Mutational analysis of a nanobody designed against a YgiT-type zinc finger protein

Target, a YgiT-type zinc finger protein from a Micrarchaeota archaeon: MKMICTKCKQEAKKVVLDSYEHERGIKLKDVEAYECPKCHEFIFTEKQMEEIEKRTEAIKVHNFSFERKITVSGRSLVINIPEDITRHMKLVKGMRARLTPIDDKELLIEIK

Starting nanobody (VHH), numbered sequentially along the chain: QVQLVESGGGSVQAGGSLRLSCAASGYTDGISYVAWFRQAPGKGDERVAVIDIGTDKTNYADSVKGRFTISQDNAKNTVYLQMNSLKPEDTALYYCASFIRVGPLRIKLNWGQGTQVTVSS

Structure prediction before any mutation:
């Protein structure tokens, strides 16, 4: 595929960026792009940008993970929902959830 | 290894000016070009300016052309971004990156931590 820099009217060359931050703080390794040799503009194909966005979102989901201890309240086992999750999902008192055990290690919680 | 440290950010009223610095240290001999990026709340990254270290040629995003100027001081291993006629829309975390060609088709990047610029109405 040939990519042309719209500003310089020159063919951009395929390059690999060893560490690219599409979103601040999230580094993607070995990102393919096209670089204009004159102005150094990076050009991403639609497929390349889709891959960058997919990889970025996967890291965000992984980094937005929390560990909490199962504790007791009276006679019931409880786990506190982290404040960051509560704020992100806009959870409030009185909302209902469906809890489905997936296996011995995973519990699916669906907010209605 | 290249280490980049940004400075010069702060708060300013619309119409004002700021000058950002990107100081490079460590093994700087191979830097081919340096760029300034910004990330505003709720928006993706934008490359606002780039300077080719060897040729001194510059390029700008349309959103800042005529208002921002990128320059270098080779004696100090420092790249500057002079920002004039600032608008509230220029509010963002500004950060620099250095680019080293380490193969015919491979570029090594080093990213700074950034400096906050806030422009109030």
């Amino acid at each position: 595929m040939k990519m042309i820099c719209t500003k310089c009217k020159q063919e951009a060359k395929k390059v690999v960026l060893d560490s690219y931050e599409h979103e601040r703080g999230i580094k993607l390794k070995d990102v393919e792009a096209y670089e204009c040799p004159k102005c150094h503009e990076f050009i991403f194909t639609e497929k390349q940008m889709e891959e960058i966005e997919k990889r970025t979102e996967a890291i965000k989901v992984h980094n937005f993970s929390f560990e909490r201890k199962i504790t007791v309240s009276g006679r019931s086992l409880v786990i506190n929902i982290p404040e960051d999750i509560t704020r992100h999902m806009k959870l409030v008192k009185g909302m209902r959830a469906r809890l489905t055990p997936i296996d011995d290690k995973e519990l699916l919680i669906e907010i209605k | 290894q290249v280490q980049l440290v940004e400075s010069g950010g702060g708060s300013v009223q619309a119409g004002g000016s700021l000058r950002l610095s990107c100081a490079a240290s460590g093994y700087t001999d191979g830097i081919s070009y340096v760029a300034w990026f910004r990330q505003a709340p709720g928006k993706g990254d934008e490359r606002v300016a780039v300077i080719d270290i060897g040729t001194d040629k510059t390029n700008y995003a349309d959103s800042v052309k005529g208002r921002f100027t990128i320059s270098q001081d080779n004696a100090k291993n420092t790249v500057y971004l002079q920002m004039n006629s600032l608008k509230p829309e220029d509010t963002a975390l500004y950060y620099c990156a250095s680019f080293i060609r380490v193969g015919p088709l491979r570029i090594k990047l080093n990213w700074g931590q950034g400096t906050q610029v806030t422009v109030s109405s």

All structures and outcomes described here are computed predictions, not measurements.

(1) Relative to the starting design, which serves as the first template, D52->N + L105->F is predicted to strongly disfavor complex formation. In the template, CDR2 residue D52 hydrogen-bonds to target H40, and CDR3 residue L105 pairs its backbone with that of target V16. The variant cannot be placed reliably on the target, so its contacts are unknown. Either the loss of negative charge beside the histidine or the added bulk at 105 could be responsible. Neither mutation is kept.

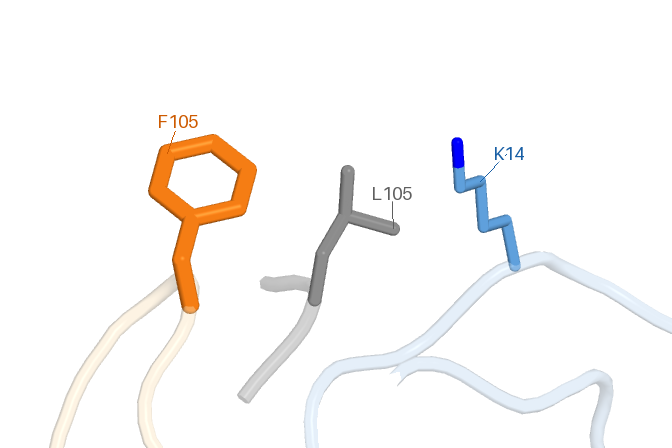
L105->F near target K14, overlaid on the template's pose, with the old side chain in gray, the new one in orange and the target in blue. Only one of the repeated predictions is pictured each time, with dashes for its possible hydrogen bonds; some don't hold up in repeat predictions, and the text doesn't count them.

(2) The predicted affinity conferred by N59->F + L105->D exceeds that of the template. In CDR2, N59 touches only target C39, whereas the larger, nonpolar F59 lies against both K38 and C39 of that loop. D105 preserves the backbone pairing with target V16. Elsewhere, binder D62 gains a salt bridge to target K7, and binder W111 loses its hydrogen bond to the backbone of target S19. Broader packing at 59 plausibly helps, although the two mutations are not tested separately. This variant becomes the template.

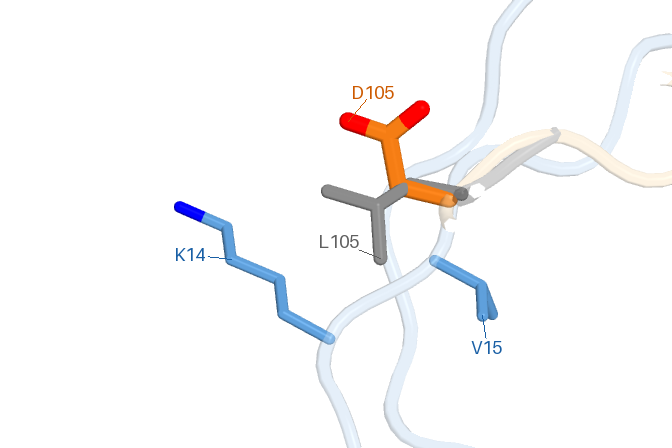
L105->D with target K14 and V15.

(3) Following F59->E + R101->K, the modelled complex is less stable. E59 still touches target C39 but no longer K38, and the salt bridge from binder D62 to target K7 disappears. In CDR3, K101 keeps the salt bridge that arginine makes with target E35. The contacts suggest that a carboxylate replaces the ring's packing surface poorly, even near a lysine, but a cost at 101 cannot be excluded. The template is unchanged.

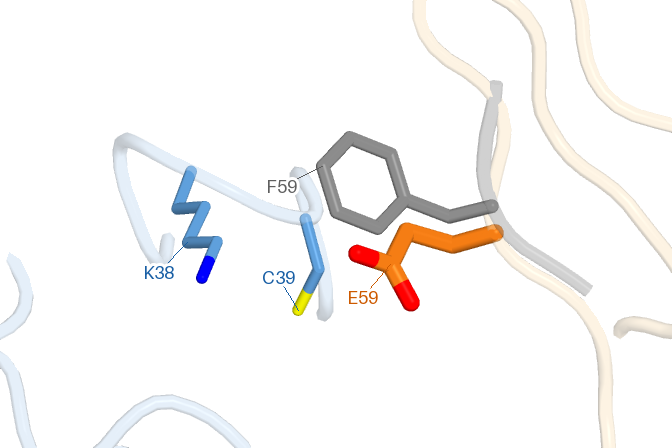
F59->E with target K38 and C39.

(4) If F59->N + R101->Y is applied to the template, binding is expected to fall sharply. No dependable pose emerges. The mutations remove both the ring that rests on target K38 and C39 and the positive charge paired with target E35. Because the starting design docks with N59, suspicion falls more on Y101, which cannot form a salt bridge, though it is not tested alone. Both mutations are discarded.

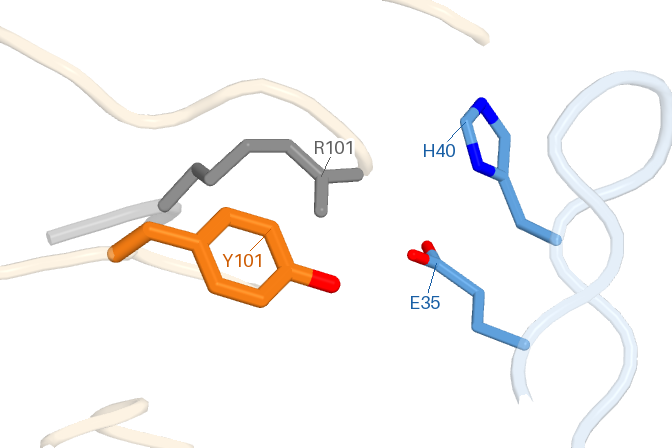
R101->Y overlaid on the template's pose, with target E35 and H40.

(5) Y33->R + F59->L on the binder puts predicted binding far below that of the template. In CDR1, Y33 hydrogen-bonds to target E35 and rests against target H40, while F59 covers the adjacent K38 and C39. The variant has no well-defined placement. Arginine could in principle pair with E35, and leucine remains hydrophobic, but one or both may fit this surface less well than a flat ring. The template stands.

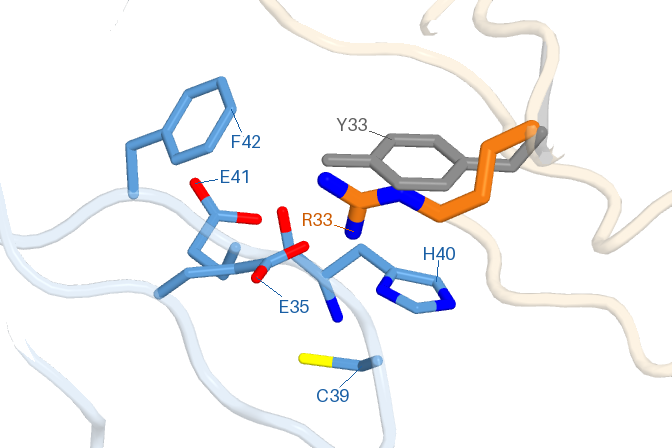
Y33->R overlaid on the template's pose, with target E35, C39, H40, E41 and F42.

(6) Introducing L109->I yields a predicted improvement in binding. In CDR3, L109 contacts target L17 and hydrogen-bonds through its backbone to target D18. I109 keeps the L17 contact, reaches target Y20 and bonds with D18 backbone to backbone. Binder W111 also recovers its hydrogen bond to the backbone of target S19. Beta-branched side chains favor extended conformations, so isoleucine may align this segment better with the target strand. This variant becomes the template.

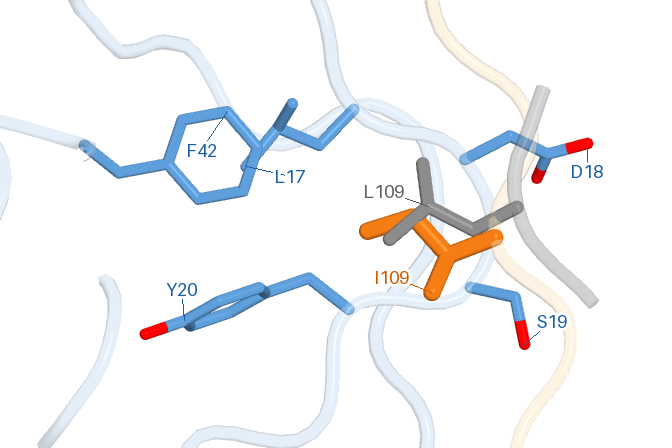
L109->I with target L17, D18, S19, Y20 and F42.

(7) Relative to the template, R101->L + I109->F is predicted to greatly disfavor complex formation, leaving the binding mode uncertain. Leucine cannot reproduce the salt bridge from R101 to target E35, and phenylalanine may be too bulky where I109 meets target L17 and Y20. As in variant 4, a large decline accompanies loss of the charge at 101, but a second mutation again prevents firm attribution. Neither is retained.

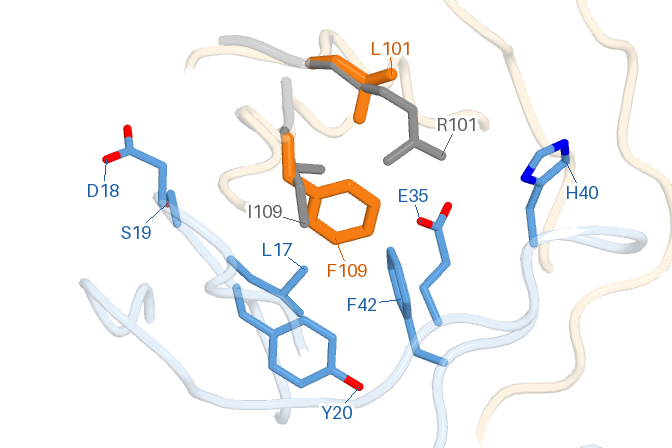
R101->L + I109->F with target L17, D18, S19, Y20, E35, H40 and F42.

(8) The computed affinity conferred by D56->G + K108->F surpasses that of the template. In CDR3, K108 only grazes target D18, whereas F108 lies across target D18 and S19. Its neighbors gain contacts too: R106 forms a salt bridge with target D18, and the I109 backbone hydrogen-bonds to target S19. CDR2 position 56 has no persistent target contact before or after. The ring's coverage of the strand is the more visible explanation, although glycine could act indirectly. Both mutations enter the template.

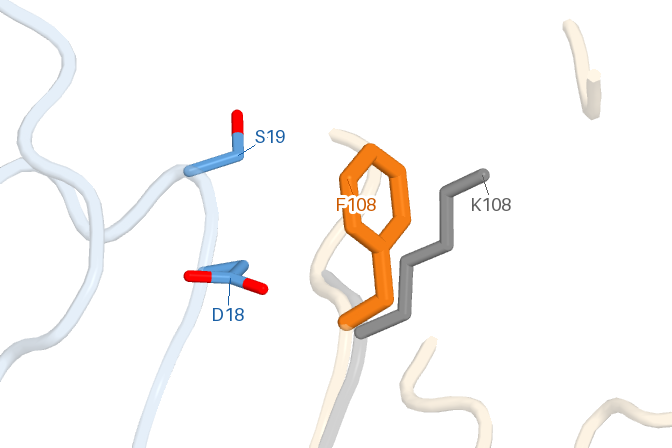
K108->F with target D18 and S19.

(9) Following R106->I, the complex is predicted to be much less stable. In the template, R106 lies against target V16 and forms salt bridges with target D18 and D30. With isoleucine, no reliable arrangement of the two proteins is found. This single mutation isolates the importance of the arginine, most likely because a short hydrophobic side chain cannot satisfy the acidic pair. R106 is retained.

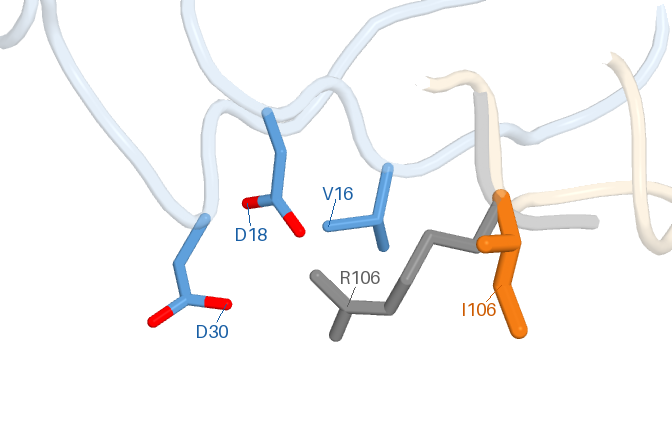
R106->I overlaid on the template's pose, with target V16, D18 and D30.

(10) If I100->T is applied to the binder, binding is expected to stay about flat. Although its CDR3 neighbors F99 and R101 both engage the target, position 100 makes no lasting contact as either isoleucine or threonine. This probably explains why a smaller, more polar side chain is tolerated. The template keeps I100.

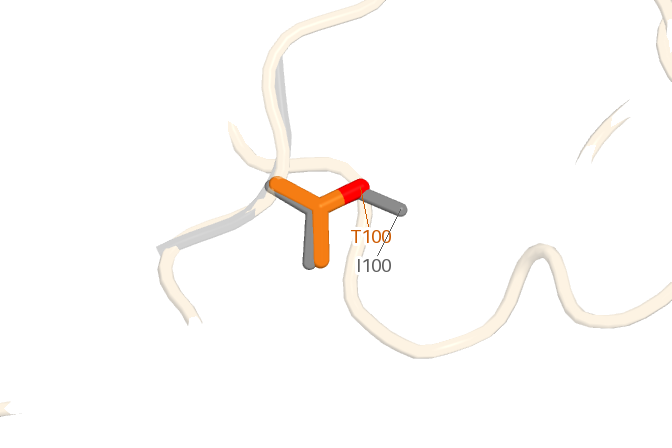
I100->T, with no target residue close enough to be drawn.

(11) T55->S + G103->T on the binder leaves predicted binding roughly level with the template. Neither CDR2 position 55 nor CDR3 position 103 consistently touches the target, before or after mutation. The loops appear to accommodate both the loss of a methyl group and the replacement of a flexible glycine. The mutations are not carried forward.

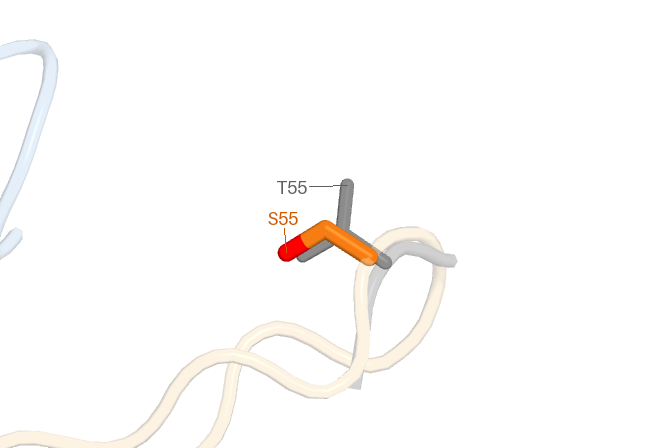
T55->S, with no target residue within drawing range.

(12) Introducing G54->P + T55->S produces essentially no shift in predicted binding. Both CDR2 positions remain without stable target contacts. The hydrogen bond from the backbone of binder Y60 to target K7 is lost, which suggests that it contributes little on its own. The template is unchanged.

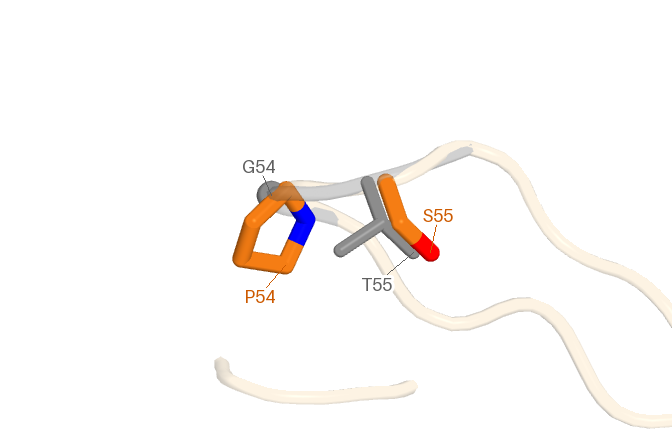
G54->P + T55->S, with no target residue near enough to show.

(13) Relative to the template, Y33->Q + F59->Y is predicted to disfavor complex formation. Q33 still rests against target H40 and now hydrogen-bonds to it, but the bonds from Y33 to target E35 and from binder D52 to H40 are gone. Y59 preserves the packing against target K38 and C39, and binder I109 gains contact with target F42. The rearranged polar network around 33 is the likelier cause, although the added hydroxyl at 59 may also matter. Neither mutation is adopted.

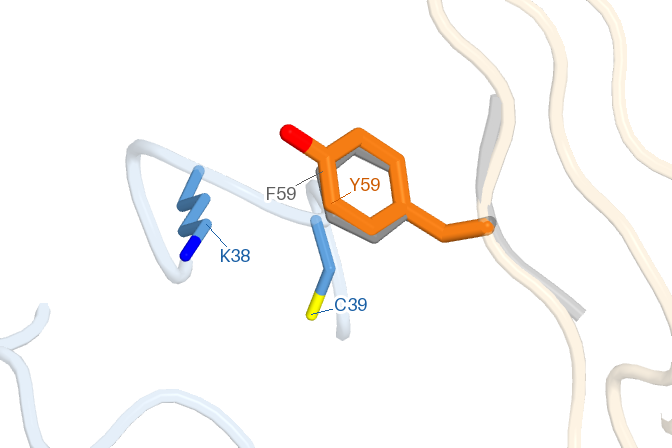
F59->Y with target K38 and C39.

(14) The predicted affinity conferred by Y33->T + I109->S trails that of the template by a wide margin. T33 touches target H40 but lacks tyrosine's hydrogen bond to target E35. S109 hydrogen-bonds to target D18 and S19 but gives up isoleucine's packing against target Y20. Binder Y60 and D62 also lose their links to target K7, and binder R106 loses its salt bridge to D18. Serine's polar contacts apparently do not offset these combined losses. The template stands.

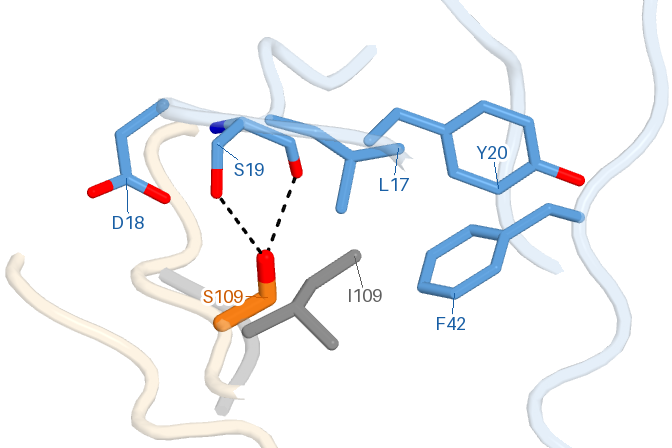
I109->S with target L17, D18, S19, Y20 and F42.

(15) Following G54->P alone, the modelled complex is about equally stable. Neither residue makes sustained contact with the target, and a hydrogen bond from the backbone of binder G112 to target R24 is lost at no evident cost. Together with variant 12, this suggests that CDR2 tolerates a rigid residue here without benefiting from it. G54 is retained.

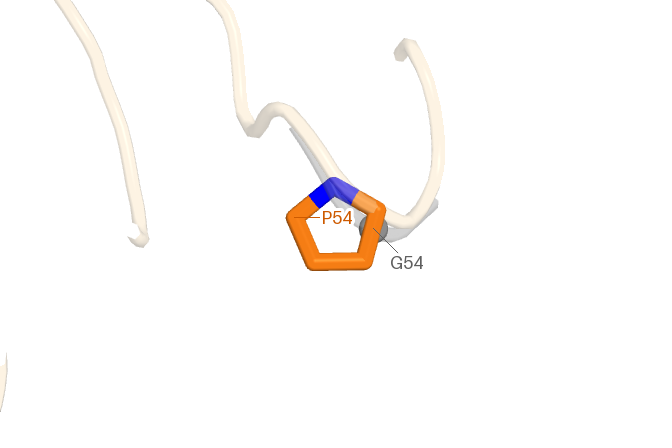
G54->P, with no target residue close enough to be drawn.

(16) If I107->F is applied to the binder, binding is expected to drop steeply. In CDR3, I107 sits against target V15, L17 and F42 and pairs its backbone with target V16 and D18. F107 keeps these contacts and also reaches target E35, while binder I109 and W111 gain hydrogen bonds to target D18 and S19, respectively. However, binder Y33 and Y60 lose their hydrogen bonds to target E35 and K7, and binder R106 loses its salt bridge to D18. The larger ring may crowd the site and displace nearby polar pairs. I107 is retained.

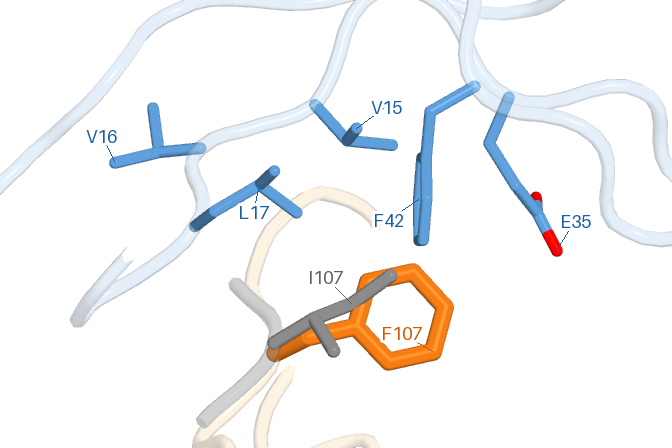
I107->F with target V15, V16, L17, E35 and F42.

The best design is variant 8, which carries D56->G + N59->F + L105->D + K108->F + L109->I. It has a confidently modelled interface and is predicted to bind far better than the starting design.

Final sequence: QVQLVESGGGSVQAGGSLRLSCAASGYTDGISYVAWFRQAPGKGDERVAVIDIGTGKTFYADSVKGRFTISQDNAKNTVYLQMNSLKPEDTALYYCASFIRVGPDRIFINWGQGTQVTVSS

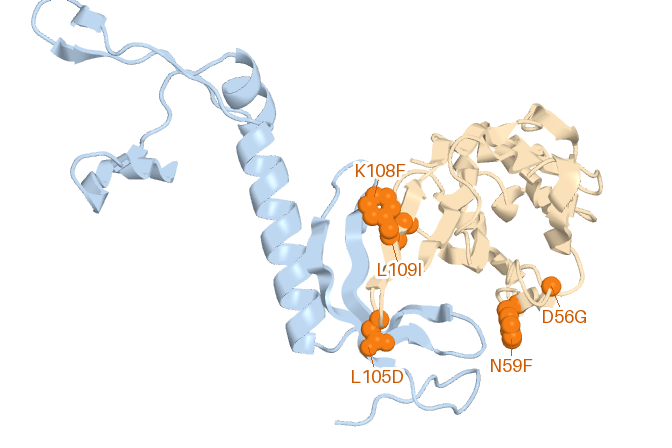
The final complex, with the target in pale blue, the binder in pale orange and side chains that differ from the start as orange spheres.

Against this target, the predictions favor a CDR3 that runs along the strand from V15 to Y20, paired through the backbones of binder residues 105, 107 and 109. Single mutations give the firmest side-chain preferences: arginine over isoleucine at 106, facing target D18 and D30; isoleucine over phenylalanine at 107, against target V15, L17 and F42; and isoleucine over leucine at 109, beside target Y20.

Paired mutations suggest, less firmly, an aromatic ring at 108 over target D18 and S19, another at 59 over target K38 and C39, tyrosine at 33 to span target E35 and H40, and a positive charge at 101 for E35. Unmutated binder residues complete the interface: R47 forms a salt bridge with target E41, F99 meets target F42, W111 covers target Y20 and E21, and L93 and Y95 lie against target R24.

The substitutions tried at binder positions 54, 55, 100 and 103 make little difference. The predictions weigh against removing the positive charge at 106 or enlarging 107 and, more tentatively, against neutralizing 101, replacing Y33, or placing either a small polar or a bulky aromatic residue at 109. They favor added packing that leaves the polar contacts with target D18, D30, E35 and H40 intact.